The target is a DUF5063 domain-containing protein from Chitinophagaceae.

Target sequence: MTDTKPLPIDEILRTKEFKSFVECAENFCLFIEKGTADAEKEFLIATQYHLLTLYNLGRNLPSVQLETDTEFDVKLDDKEMKAQLQLIANRVPFSYYWAVLNPVDLNNLAETGTGDLVDDLGDIYKDLKEALILHDKSEIGAMENAIFQFKFGYDNHWGEHCIEALYAIHHYLSQNR

Starting minibinder sequence: MAERRRRRLRLPEGYEDVVVEDVSDEDVEELLRLIDEVGGDPRVRAMVKFFRKNNPGGLTERDVRVLIEEMRRMRR

Here is the predicted structure of the unmutated complex.
């Protein structure tokens, strides 16, 4: 992943790569919101597919020329998010797993923490949904901020949660064939 | 006595104050210095807002270091 020069918004919006990412983000959010009554294992397999696709397409997110004030900020309602987290918790066969903190900082003692699959999926959902709401406004400043949030979140938040969740899901599925 | 705790930081005009939690004095000083230098860039406000809405209890050491690194890139 390299630092790229910011691109004009109209150039970004026309690319098949960005359009594919938006569709993938929409599909993930719908999957989380509407989920199936499938068995927990089937839910994890579908989640795995969505996360792999999101992460791969996220690699190609561009840096946008952000010229508009951040007045176009969206935050999901806390009650709605709490309800969504409960729905996720009801669908997964586990929440907690061991994580290594700062895994490439080998000059310090290794430190472990507790990962949380429900939190991972919730954080990915929240980031993408808030950015999609901005993207769907018919205002150039809102779309600039949406693209910024997709990319910044990939680098610094939801992208990491994708990898953490995939790690946990992979191990669970391997141990529970 | 190196106690880490919540601190409210007053930021320049155009920014809402932020809370940081368990952030070293050194990183706070660098953050404030960089915001004085490049905080007029809309990307800086966008990054700060992103972290505030994701961390209602306050920005973490990691959040602050990401901000510092990004702002250092903007200086060059």
């Amino acid at each position: 992943m390299t630092d790229t020069k910011p691109l004009p918004i109209d150039e970004i919006l026309r690319t098949k790569e960005f359009k594919s990412f938006v569709e993938c983000a929409e599909n993930f959010c719908l999957f989380i919101e509407k989920g199936t009554a499938d068995a927990e294992k089937e839910f994890l397999i579908a989640t795995q597919y969505h996360l792999l696709t999101l992460y791969n397409l996220g690699r190609n997110l561009p840096s946008v020329q952000l010229e508009t004030d951040t007045e176009f900020d969206v935050k999901l309602d806390d009650k709605e998010m709490k309800a969504q987290l409960q729905l996720i918790a009801n669908r997964v066969p586990f929440s907690y797993y061991w994580a290594v903190l700062n895994p490439v900082d080998l000059n310090n003692l290794a430190e472990t923490g507790t990962g949380d699959l429900v939190d991972d999926l919730g954080d990915i959902y929240k980031d993408l949904k808030e950015a999609l709401i901005l993207h769907d406004k018919s205002e150039i400043g809102a779309m600039e901020n949406a693209i910024f949030q997709f990319k910044f979140g990939y680098d610094n938040h939801w992208g990491e949660h994708c990898i953490e969740a995939l790690y946990a899901i992979h191990h669970y599925l391997s141990q529970n064939r | 006595m190196a106690e880490r705790r919540r601190r409210r930081l007053r930021l320049p005009e155009g920014y809402e104050d932020v809370v940081v939690e368990d952030v070293s004095d050194e990183d706070v000083e660098e953050l404030l210095r960089l915001i004085d230098e490049v905080g007029g860039d809309p990307r800086v406000r966008a990054m700060v807002k992103f972290f505030r809405k994701n961390n209602p209890g306050g920005l973490t050491e990691r959040d602050v270091r990401v901000l510092i690194e990004e702002m250092r890139r903007m200086r060059r």

All structures and binding outcomes described here are computed, not measured.

## Round 1: F51N

F51N replaces Phe51 in the binder's second helix, which rests against target Phe152. With this swap, the design ends up a far weaker predicted binder. Asn51 only grazes Phe152, suggesting that a short polar amide cannot replace the contact between two aromatic rings. The starting design remains the parent sequence.

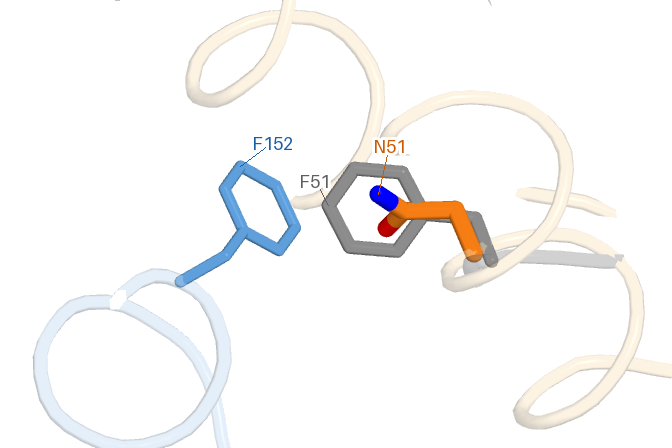
F51N beside target Phe152, with the old side chain gray, the new one orange and the target blue. In every panel, a dashed line is a polar contact in that particular model; the text follows the consensus of the predictions, so the two can differ.

## Round 2: R43Y/F50N

In binder helix 2, Arg43 touches target Leu66 and Phe148, while Phe50 touches target Asp127, Phe152, Gly153 and His157. In the R43Y/F50N variant, predicted recognition of the target is much poorer than in the parent sequence. The binder cannot be placed reliably, so its contacts cannot show which mutation is responsible.

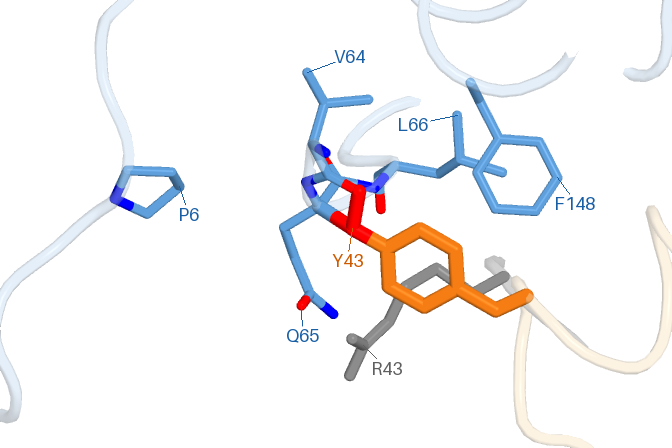
R43Y near target Val64, Leu66 and Phe148.

## Round 3: A46T/F50H

A46T/F50H changes binder Ala46, which lies against target Phe148, and Phe50, one turn away by target Phe152 and His157. Against the parent sequence, the pair is predicted to lose heavily on binding. No dependable bound structure emerges. Both mutations bring polarity to an aromatic surface, a plausible cost, but their effects cannot be separated.

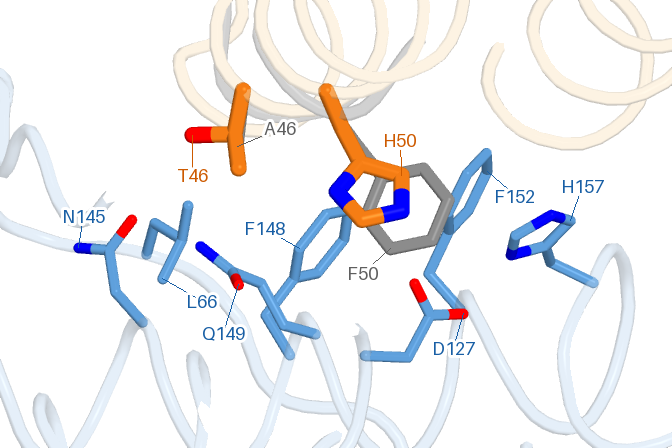
A46T/F50H among target Phe148, Gln149, Phe152 and His157.

## Round 4: L11V

L11V shortens a binder loop residue that has no persistent contact with the target. With valine swapped in, the design is expected to bind much like the parent sequence, which is retained. Val11 forms no lasting contact either. Elsewhere, binder Lys53 loses its hydrogen bond to target Gln149, apparently at little cost.

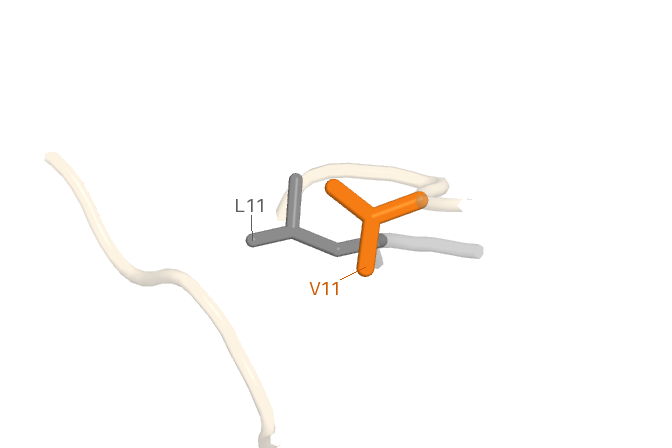
L11V, with no target residue near enough to show.

## Round 5: R43Y

R43Y alone replaces the binder arginine lying against target Leu66 and Phe148. In this variant, modelled recognition of the target improves, and it becomes the parent sequence. Tyr43 keeps both partners, and its uncharged ring probably suits these nonpolar residues better. Binder Pro42 also gains contact with target Thr68, and binder Phe51 with target Asn156, while the hydrogen bond from binder Lys53 to target Gln149 disappears. The result points to F50N as the damaging mutation in round 2.

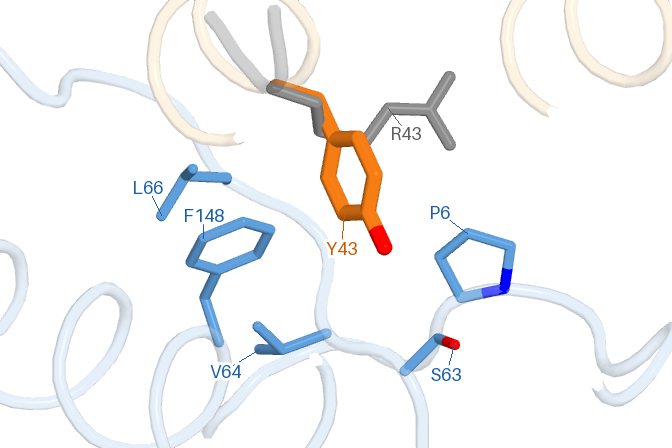
R43Y with target Ser63, Val64, Leu66 and Phe148.

## Round 6: P42N/F51Y

Binder Pro42, in helix 2, meets target loop residues Glu67 and Thr68, and binder Phe51 meets target Phe152 and Asn156. Against the parent sequence, P42N/F51Y loses on predicted binding. Asn42 touches target Leu66 and hydrogen bonds to the backbone of Leu66 and Thr68, while Tyr51 keeps only Phe152. The new bonds may not repay the loss of proline's rigidity or the cost of accommodating a hydroxyl.

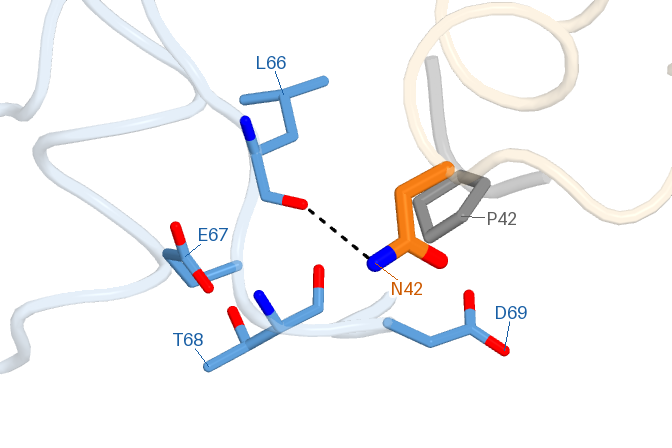
P42N beside target Leu66, Glu67, Thr68 and Asp69.

## Round 7: P42D/Y43T

P42D/Y43T replaces binder Pro42, next to target Glu67 and Thr68, and binder Tyr43, next to target Leu66 and Phe148. These swaps yield a weaker predicted binder than the parent sequence. Asp42 touches target Leu66 and Asp69, bringing two negative charges together. Thr43 hydrogen bonds to target Gln65 and the Leu66 backbone but leaves Phe148. Repulsion, lost nonpolar contact or both could explain the decline.

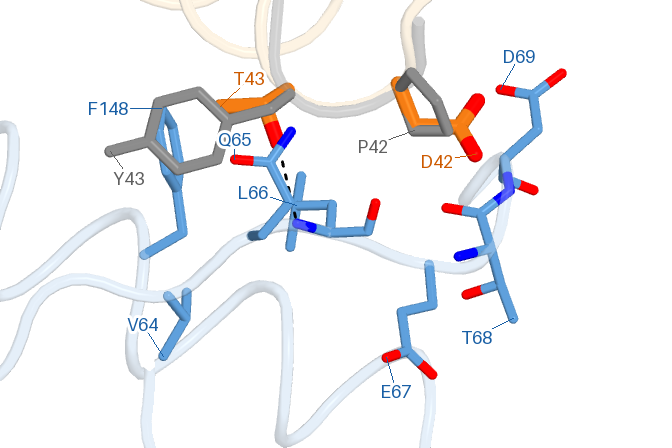
P42D/Y43T near target Gln65, Leu66, Asp69 and Phe148.

## Round 8: G40K

G40K adds a long, positively charged side chain at a binder loop position that does not consistently touch the target. In this variant, computed recognition roughly equals that of the parent sequence, and the mutation is not kept. Lys40 finds no stable partner, which probably explains the indifference.

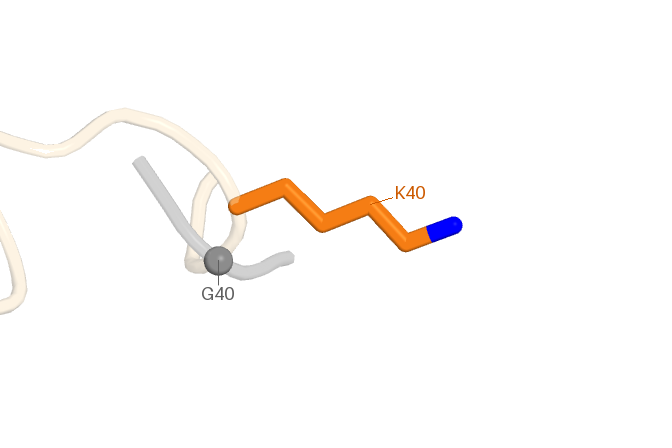
G40K, with no target residue within drawing range.

## Round 9: F50L

F50L removes the binder ring that sits against target Phe152, Gly153 and His157. Against the parent sequence, it is predicted to lose on binding by a wide margin. Leu50 contacts target Phe148, Gln149 and Phe152 instead, and Val66 in binder helix 3 loses touch with Phe152. Since leucine is also nonpolar, the site appears to need the size and flat shape of phenylalanine.

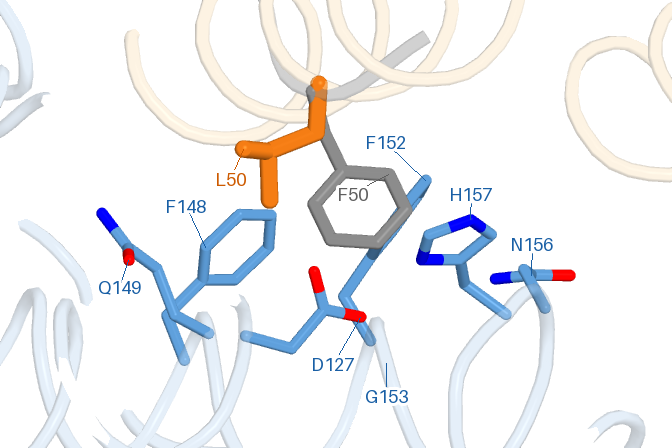
F50L among target Phe148, Gln149, Phe152, Gly153 and His157.

## Round 10: Y43L

Y43L puts an aliphatic side chain where binder Tyr43 covers target Leu66 and Phe148. With leucine in place, predicted binding ends up about level with the parent sequence, so tyrosine stays. Leu43 retains only Phe148. A sizeable uncharged group against that ring may therefore matter more here than aromaticity.

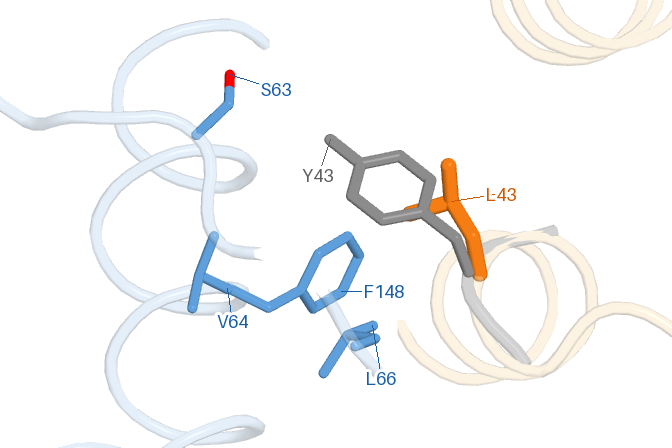
Y43L near target Leu66 and Phe148.

## Round 11: P42F/A46V

P42F/A46V enlarges binder Pro42, beside target Glu67 and Thr68, and binder Ala46, beside target Phe148. In this variant, modelled recognition is far poorer than in the parent sequence. Phe42 spreads over target Leu66 and Thr68 through Glu71, Val46 still touches Phe148, and binder Arg45 and Lys49 gain salt bridges to target Glu71. These added contacts do not explain the loss. Crowding or valine's lower helix propensity may contribute.

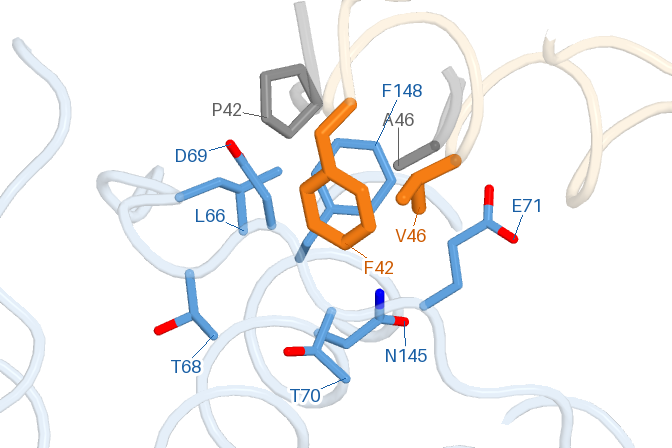
P42F/A46V with target Leu66, Thr68 through Glu71, and Phe148.

## Round 12: K49E/F51R

In the parent sequence, Lys49 of helix 2 forms a salt bridge with target Asp69 and hydrogen bonds to its backbone, while binder Phe51 contacts target Phe152 and Asn156. Against that sequence, K49E/F51R loses badly on computed binding. The binder's placement is too uncertain to assign contacts. Glu49 could repel Asp69, and Arg51 would bring charge to an aromatic contact, but neither is tested alone.

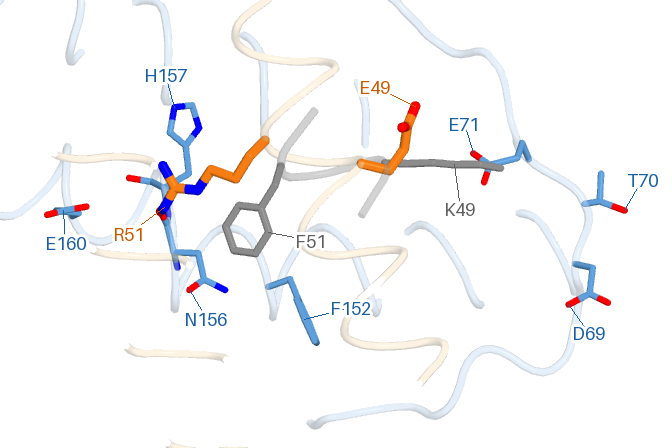
K49E/F51R near target Asp69, Glu71, Phe152 and Asn156.

## Round 13: N54H/D63N

N54H/D63N changes Asn54 in binder helix 2, which touches target His157, and Asp63 in binder helix 3, which has no regular target partner. Swapping in both gives a stronger predicted binder, which becomes the parent sequence. His54 still touches His157, and Asn63 remains unengaged, so the contacts offer no clear explanation. A better fit between histidine rings or less negative charge toward an acidic target might help, but neither mutation can be credited alone.

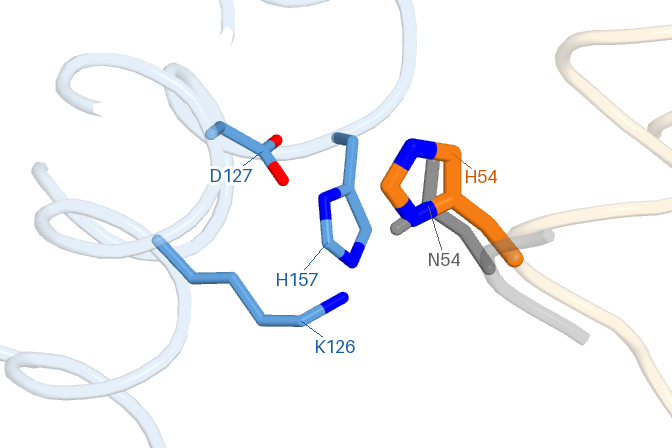
N54H beside target Lys126, Asp127 and His157.

## Round 14: R45I

R45I replaces Arg45 in binder helix 2, which leans on target Asp69 and forms a salt bridge with it. In this variant, predicted recognition is about equal to that of the parent sequence, which stands. Ile45 scarcely reaches Asp69, binder Lys49 loses its own salt bridge there, and binder Pro42 parts from target Glu67. These charge pairs seem to contribute little, perhaps because water competes for them.

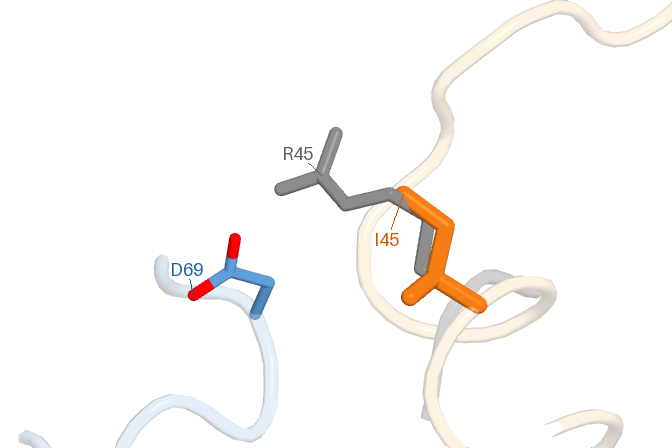
R45I beside target Asp69.

## Round 15: Y43I/M47W

In binder helix 2, Tyr43 contacts target Leu66 and Phe148, and Met47 spans target Phe148 and Phe152. Against the parent sequence, Y43I/M47W is expected to lose substantially on binding and is not kept. Both new residues retain these partners, but binder Pro42 separates from target Glu67 and Thr68, and binder Arg45 no longer rests against target Asp69. Bulky tryptophan or branched isoleucine may shift the helix away from that loop.

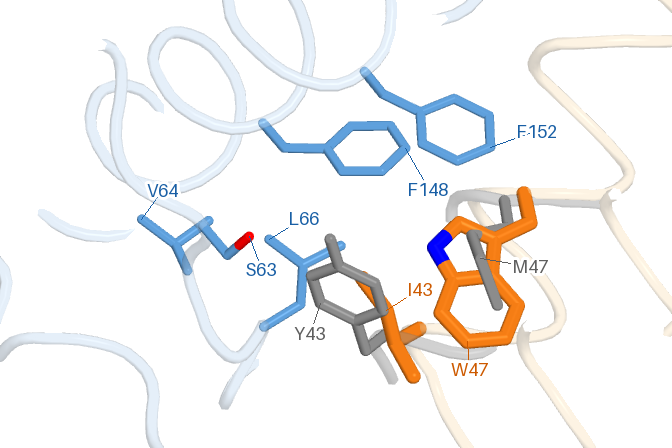
Y43I/M47W with target Leu66, Phe148 and Phe152.

## The resulting design

The best design carries R43Y/N54H/D63N. It is predicted to bind far better than the starting design, with a confidently modelled interface.

Final sequence: MAERRRRRLRLPEGYEDVVVEDVSDEDVEELLRLIDEVGGDPYVRAMVKFFRKHNPGGLTERNVRVLIEEMRRMRR

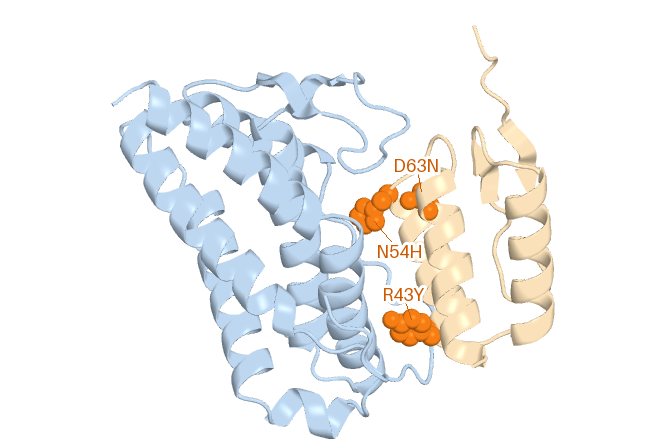
The whole final complex, with the target pale blue, the binder pale orange and the R43Y/N54H/D63N side chains as orange spheres.

## What the target wants from a binder

The predictions favor a nonpolar face on binder helix 2 covering target Phe148, Phe152 and His157. Binder Phe50 and Phe51 have the clearest support, since F50L and F51N each sharply reduce predicted binding. Position 43 favors a large uncharged side chain, with tyrosine ahead of arginine and leucine comparable to tyrosine. Rigid Pro42, small Ala46 and flexible Met47 are worth keeping, although that evidence comes only from paired mutations. His54 and Asn63 are likewise favored as a pair.

Around this core, binder Val66 touches target Phe152, and binder Lys53 and Arg73 form salt bridges with target Glu130 and Asp3, respectively, though none is tested by mutation. The salt bridges to target Asp69 appear dispensable. The predictions argue against smaller or polar residues at binder positions 50 and 51 and, less certainly, against extra bulk at 46 and 47 or acidic residues facing target Asp69.